# Side-chain replacements in a nanobody against a phage ssDNA-binding protein

## The starting design

The target was a single-stranded DNA-binding protein from the Demerecviridae, and the binder was a nanobody. All structures and binding outcomes described here were computed rather than measured.

Target sequence: MVKLKNHRACVVGSRNIDELDRHRIMVIGELLAKLGVAGASGNALGSDKEWDDYIFVQHFLPWNGYNDGFETDDAQMLSIDTCPEALLMEARRIAEEHHPAWDHLKRGGRAMHTRNVFQALGTSLSPETMADLTIYTASETPARVVKGGTRTAVEISRSYGIPTFNLRFTSDFEELKAILEEMLEN

Starting nanobody: QVQLVESGGGSAQPGGSLRLSCAVSGSDFNVHNAGWFRQAPGKQRELVARILGSRGKTNYADSVKGRFTISRDNGWNTVYLQSNSLKPEDSAVYYCNVGAVSRSTKRIENYWGQGTQVTVSS

Residues are numbered sequentially along each chain, not by an antibody scheme.

In the starting complex, CDR1 residues N30 and H32 rested on target D74 and F56. CDR2 lay along a helix and its adjoining loop, with L52 against target I55, R55 in a salt bridge with target D53, and R50 hydrogen-bonded to the backbone of target A33. Framework L47 met target K34. CDR3 reached across the target's strands and loops, with V101 on F56, I108 on A38 and Q58, and K106 bonded through its backbone to Q58.

## Trial 1: L52V+K57R

Both replacements were in CDR2, where L52 touched target I55 and K57 only grazed target E30, D53 and Y54. The model suggested that the pair left affinity about the same, and it was not kept.

V52 met target A33, I55 and F56, while R57 bonded to the backbone of target D53 and leaned on Y54. These gains may have been offset in CDR3, where V101 lost target F56 and I108 lost target Q58.

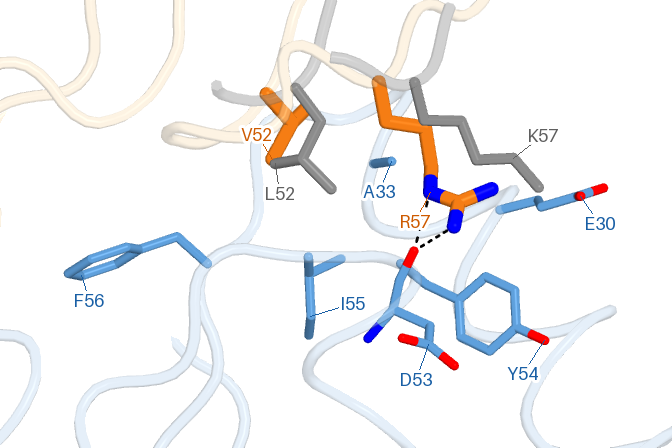
L52V+K57R beside target D53, Y54, I55 and F56, with old side chains gray, new ones orange and target residues blue. Throughout, dashed lines are the polar contacts of just the one model drawn; some don't hold up in repeat predictions, and the text doesn't count them.

## Trial 2: R103W+K106G

In CDR3, R103 had no lasting contact, whereas K106 bonded to target Q58 and lay against A75, L78 and T123. What followed was a severe impairment of predicted binding, and the pair was discarded.

The binder could no longer be placed reliably. Glycine removes the side chain and loosens the backbone, a plausible cause, but the bulky tryptophan could also have contributed.

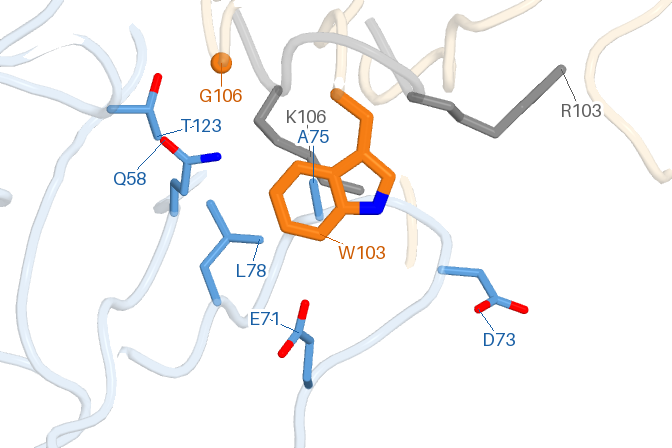
R103W+K106G near target Q58, A75, L78 and T123.

## Trial 3: N30H+L52K

N30 in CDR1 touched target D74, and L52 in CDR2 touched target I55. Predicted binding held roughly steady, so the starting design remained the best design so far.

H30 reached target D73 as well as D74, and K52 traded its nonpolar contact for a hydrogen bond to the backbone of target D52. Both positions appeared to allow some variation.

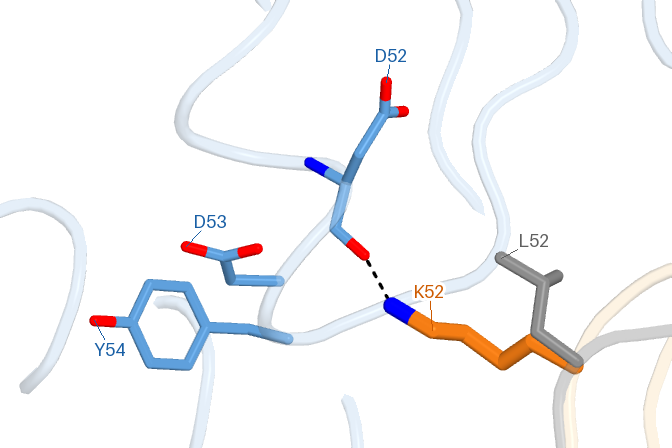
L52K near target D52, D53 and Y54, with the old binder laid onto the new pose.

## Trial 4: K106V

This replacement acted alone on the CDR3 lysine that spanned target Q58, A75, L78 and T123. On this prediction, valine would make binding far weaker, and it was rejected.

No dependable binding arrangement emerged. Lysine offers a long, flexible hydrocarbon stem as well as a charge, and short, branched valine probably could not cover the same surface.

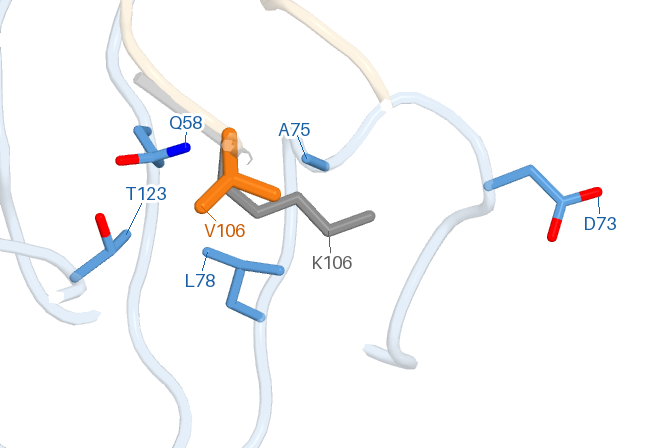
K106V with target Q58, A75, L78 and T123.

## Trial 5: S54H+K106Q

S54 in CDR2 made no regular contact, while K106 held its place against target Q58, A75, L78 and T123. According to the model, the pair lowered affinity, and it was dropped.

The position of the binder became uncertain. Glutamine is unbranched but shorter than lysine and uncharged, so it may have been a poor substitute, though its effect could not be separated from that of H54.

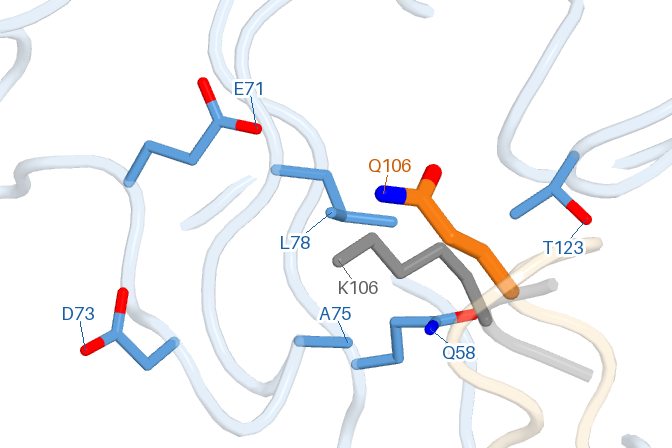
K106Q among target Q58, A75, L78 and T123.

## Trial 6: G99I

G99, near the beginning of CDR3, had no side chain and no persistent contact. Its replacement enhanced predicted binding and gave a new best design so far.

I99 settled against target A38, probably filling space that glycine had left empty over this small nonpolar strand residue. Elsewhere, H32 gained contact with target D74, including a hydrogen bond to its backbone, and R50 exchanged its bond to the backbone of target A33 for one to Y54.

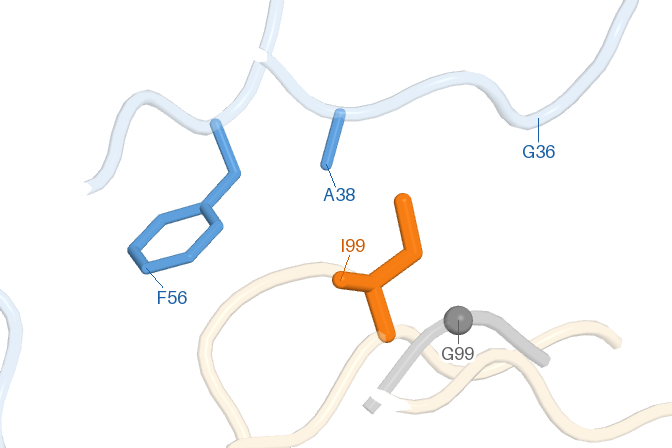
G99I next to target G36, A38 and F56.

## Trial 7: R107L

In the design carrying I99, CDR3 residue R107 rested on target T129. With leucine there, modelled binding deteriorated sharply, so arginine stayed.

The model found no convincing complex. One modest contact hardly explained so large a loss, although arginine's reach or charge may have mattered beside a loop containing target E128.

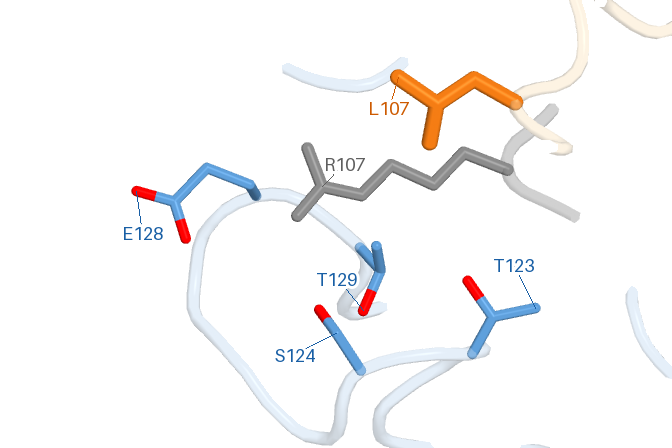
R107L by target T123, S124, E128 and T129.

## Trial 8: H32N+L52T

H32 in CDR1 touched target F56, D74 and Q76 and bonded to the D74 backbone, while L52 in CDR2 covered target I55 and F56. The pair would be expected to weaken binding and was not retained.

T52 kept both neighbors, but N32 kept only target F56. Although N30 gained a bond to the backbone of target D73, I99 lost target A38, K106 lost A75, and K57 lost a bond to D53. The smaller residue at 32 may have bridged the target's loops less well.

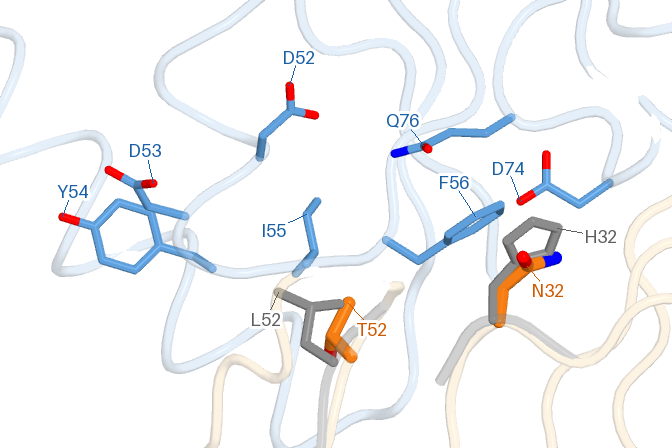
H32N+L52T with target I55, F56, D74 and Q76.

## Trial 9: N33R+R103L

N33 in CDR1 only brushed target F56, and R103 in CDR3 had no consistent partner. The model indicated a steep fall in affinity, and the pair was set aside.

No trustworthy placement remained. Arginine might have crowded the space beside target F56, or R103 might have supported its own loop, but the contacts could not settle the matter.

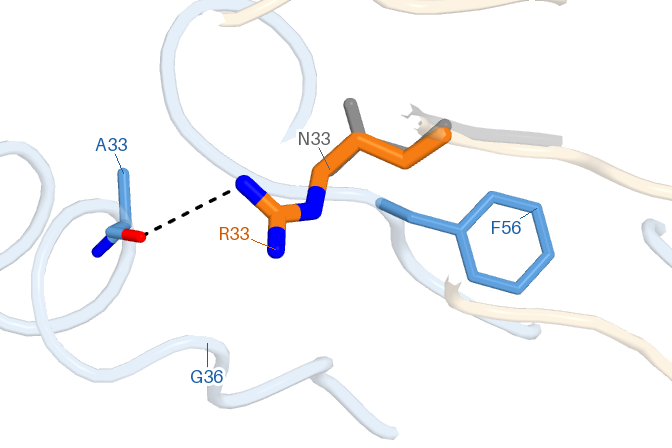
N33R near target A33, G36 and F56.

## Trial 10: R107G+I108R

These CDR3 neighbors touched different surfaces: R107 met target T129, and I108 met target A38, F56 and Q58. The predicted consequence was greatly impaired binding, so neither replacement was kept.

The complex was again poorly defined. Arginine at 108 would bring charge onto a largely nonpolar patch near target R8, while glycine at 107 could loosen the loop. Either might have been responsible.

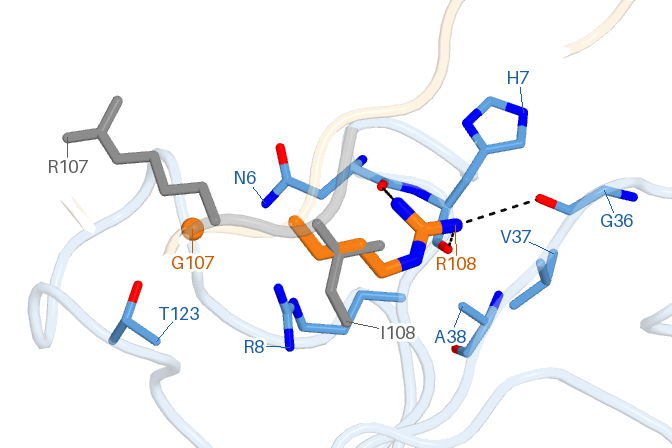
R107G+I108R near target R8, A38 and T123.

## Trial 11: N30P+K106T

N30 in CDR1 lay on target D74, and K106 in CDR3 engaged target Q58, A75, L78 and T123. Computed binding declined relative to the best design so far, which was left unchanged.

T106 touched and hydrogen-bonded to target T123 but gave up the other partners, consistent with insufficient reach. P30 scarcely met target D74, and nearby H32 lost both target F56 and its bond to D74. Both loops may therefore have suffered.

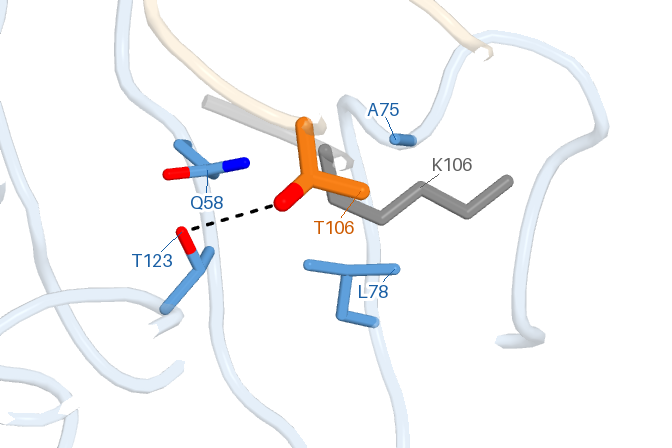
K106T with target Q58, A75, L78 and T123.

## Trial 12: N30S+K106R

The same positions were changed, N30 at target D74 and K106 at target Q58, A75, L78 and T123. By this prediction the pair would bind more weakly, and it was not adopted.

S30 still touched target D74. R106 preserved the Q58 bond and the A75 and L78 contacts, and added a salt bridge to target E71, but lost T123. The contacts did not clearly explain the decline, though length and positive charge did not appear to guarantee a good fit.

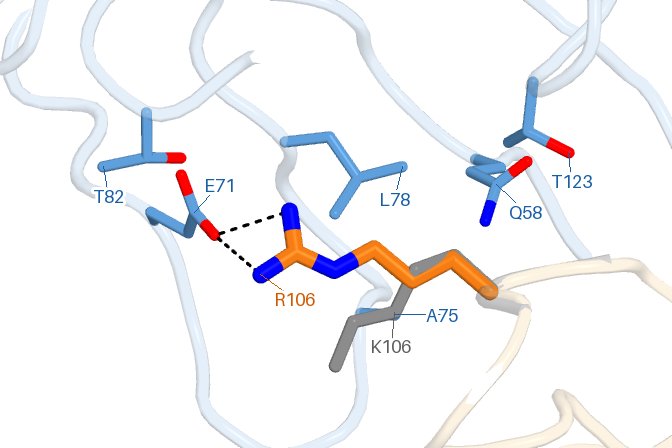
K106R with target Q58, E71, A75, L78 and T123.

## Trial 13: N33Q+R50V

N33 in CDR1 grazed target F56. R50 in CDR2 bonded to the backbone of target D53 and Y54 and leaned on Y54. The model indicated that the pair raised affinity, and it joined I99 in the best design so far.

Q33, one methylene longer than asparagine, reached the backbone of target F56 with a hydrogen bond. V50 made no sustained contact, and I99 extended to target G36, although L52 lost F56 and K106 lost A75. The new bond, the removal of a bulky charged group, or both could have supplied the gain.

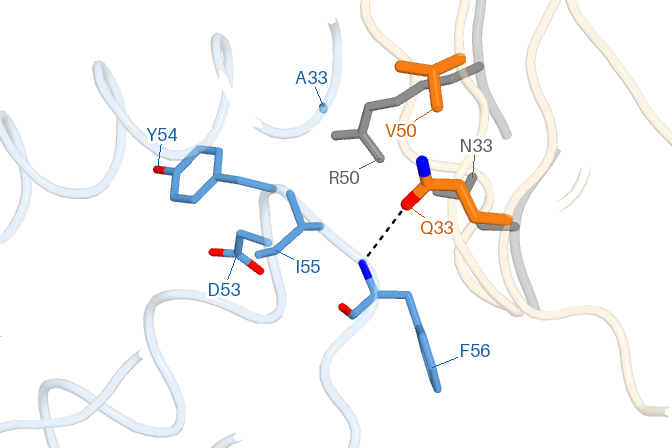
N33Q+R50V beside target A33, D53, Y54 and F56.

## Trial 14: L52F+N59E

In CDR2, L52 now touched target Y54 and I55, while N59 had no stable partner. The pair brought a large loss of predicted binding and was abandoned.

F52 kept those contacts and added target D53, but E59 placed a negative charge close to target E30. Repulsion was a likely explanation, although a cost from the larger ring could not be excluded.

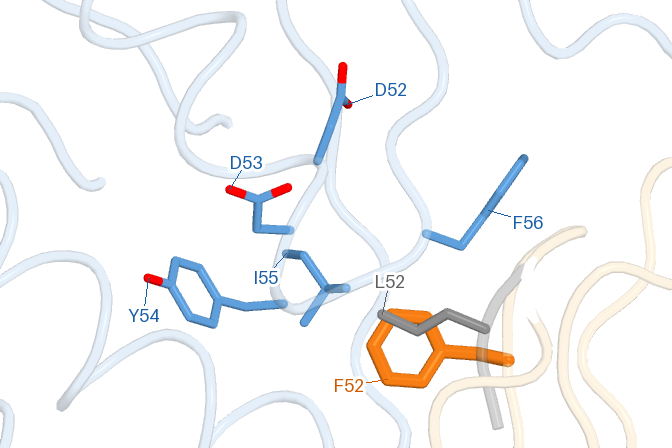
L52F against target D53, Y54 and I55.

## Trial 15: V50I+T105D

V50 in CDR2 stood largely clear of the target, and T105 in CDR3 just brushed target T123. Modelled binding improved over the best design so far, and both replacements were carried forward.

I50 lightly touched target A33, and the backbone of D105 hydrogen-bonded to target T123. K106 regained target A75, and N110 met target H7. Aspartate may have favored a loop shape that seated CDR3 better, but its share of the gain was not isolated.

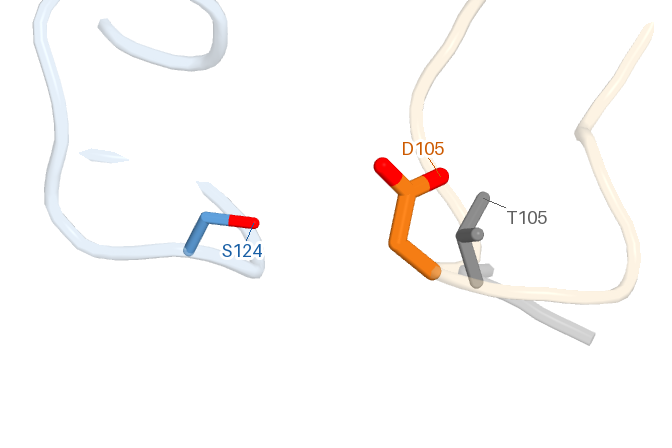
T105D near target S124.

## Trial 16: H32N+I50R

H32 in CDR1 bridged target F56, D74 and Q76, while I50 in CDR2 skimmed target A33. The pair was predicted to make binding much weaker and was rejected.

N32 kept target F56 and the bond to D74 but lost Q76. R50 restored its bonds to the backbone of target D53 and Y54, yet L52 lost target I55, K57 lost D53, and framework Q44 lost its packing against E185. Together with trials 8 and 13, this suggested a preference for histidine at 32 and a smaller nonpolar residue at 50, though neither was tested alone.

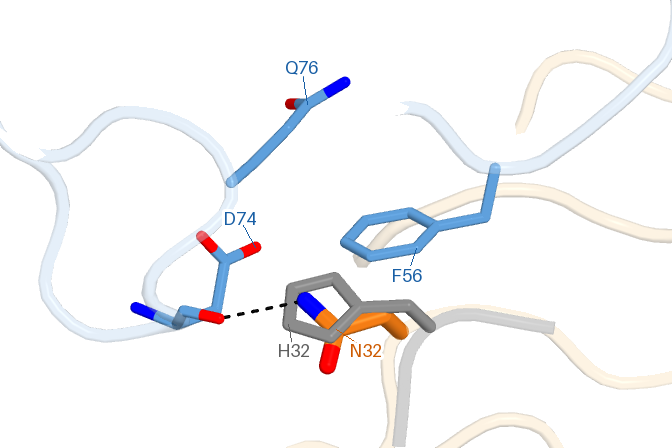
H32N with target F56, D74 and Q76.

## Trial 17: Q33Y

Q33 in CDR1 hydrogen-bonded to the backbone of target F56. In the model, tyrosine lowered affinity greatly, so glutamine was retained.

Y33 bonded to the backbone of target A33 instead, and K106 gained a salt bridge to target E71. Neither apparently compensated for replacing glutamine. The rigid ring probably suited this space poorly, in keeping with the predicted loss when bulky arginine was tried here in a pair.

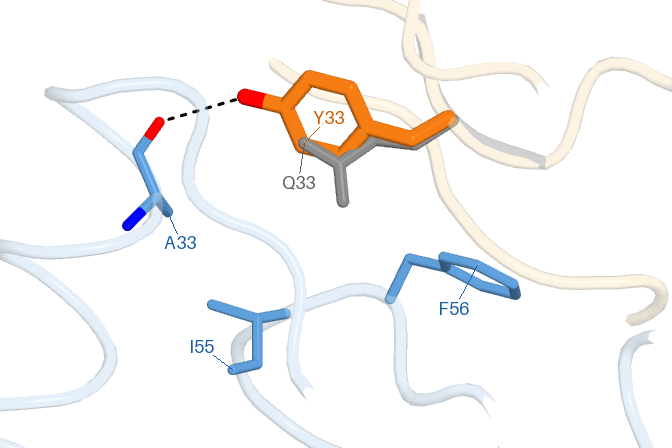
Q33Y near target A33, I55 and F56.

## The resulting design

The best design overall came from trial 15 and differed from the start by N33Q+R50I+G99I+T105D. It was predicted to bind far better than the starting nanobody, with a confidently modelled interface.

Final nanobody: QVQLVESGGGSAQPGGSLRLSCAVSGSDFNVHQAGWFRQAPGKQRELVAIILGSRGKTNYADSVKGRFTISRDNGWNTVYLQSNSLKPEDSAVYYCNVIAVSRSDKRIENYWGQGTQVTVSS

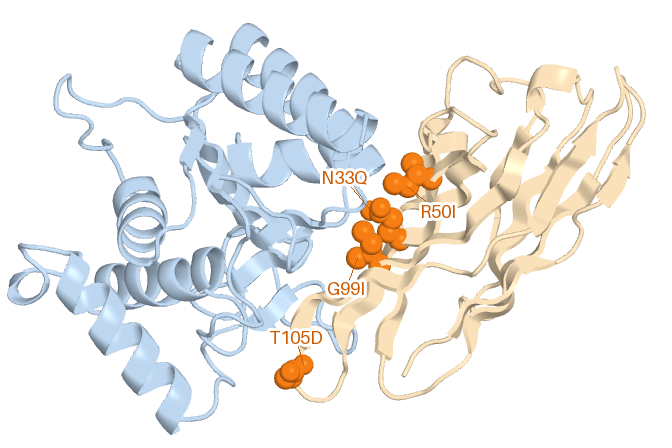
The whole final complex, with the target pale blue, the binder pale orange and side chains that differ from the start as orange spheres.

## What the target wanted

The predictions favored nonpolar cover over target G36, A38 and F56, supplied by I99, V101 and I108 in CDR3. Of the retained replacements, only G99I was shown to help on its own. They also favored K106, whose backbone bonded to target Q58 while it lay along A75, L78 and T123, and R107 beside it. D105 added a backbone bond to target T123.

In CDR1, the preferred residues were histidine at 32, bridging target F56, D74 and Q76, and glutamine at 33, reaching the F56 backbone. A modest nonpolar side chain appeared to suit position 50, while position 52 tolerated valine or lysine in paired replacements. Framework F37 and L47 covered target K34, and Q44 bonded to the backbone of target L184 and E185.

The predictions argued against shortening K106, replacing R107 with leucine, or putting a bulky residue at 33. Less certainly, they disfavored arginine at 106 or 108 and an acidic residue at 59, near target E30. Added hydrogen bonds and salt bridges did not by themselves ensure better predicted binding, and the favored designs kept the central CDR1 and CDR3 contacts largely intact.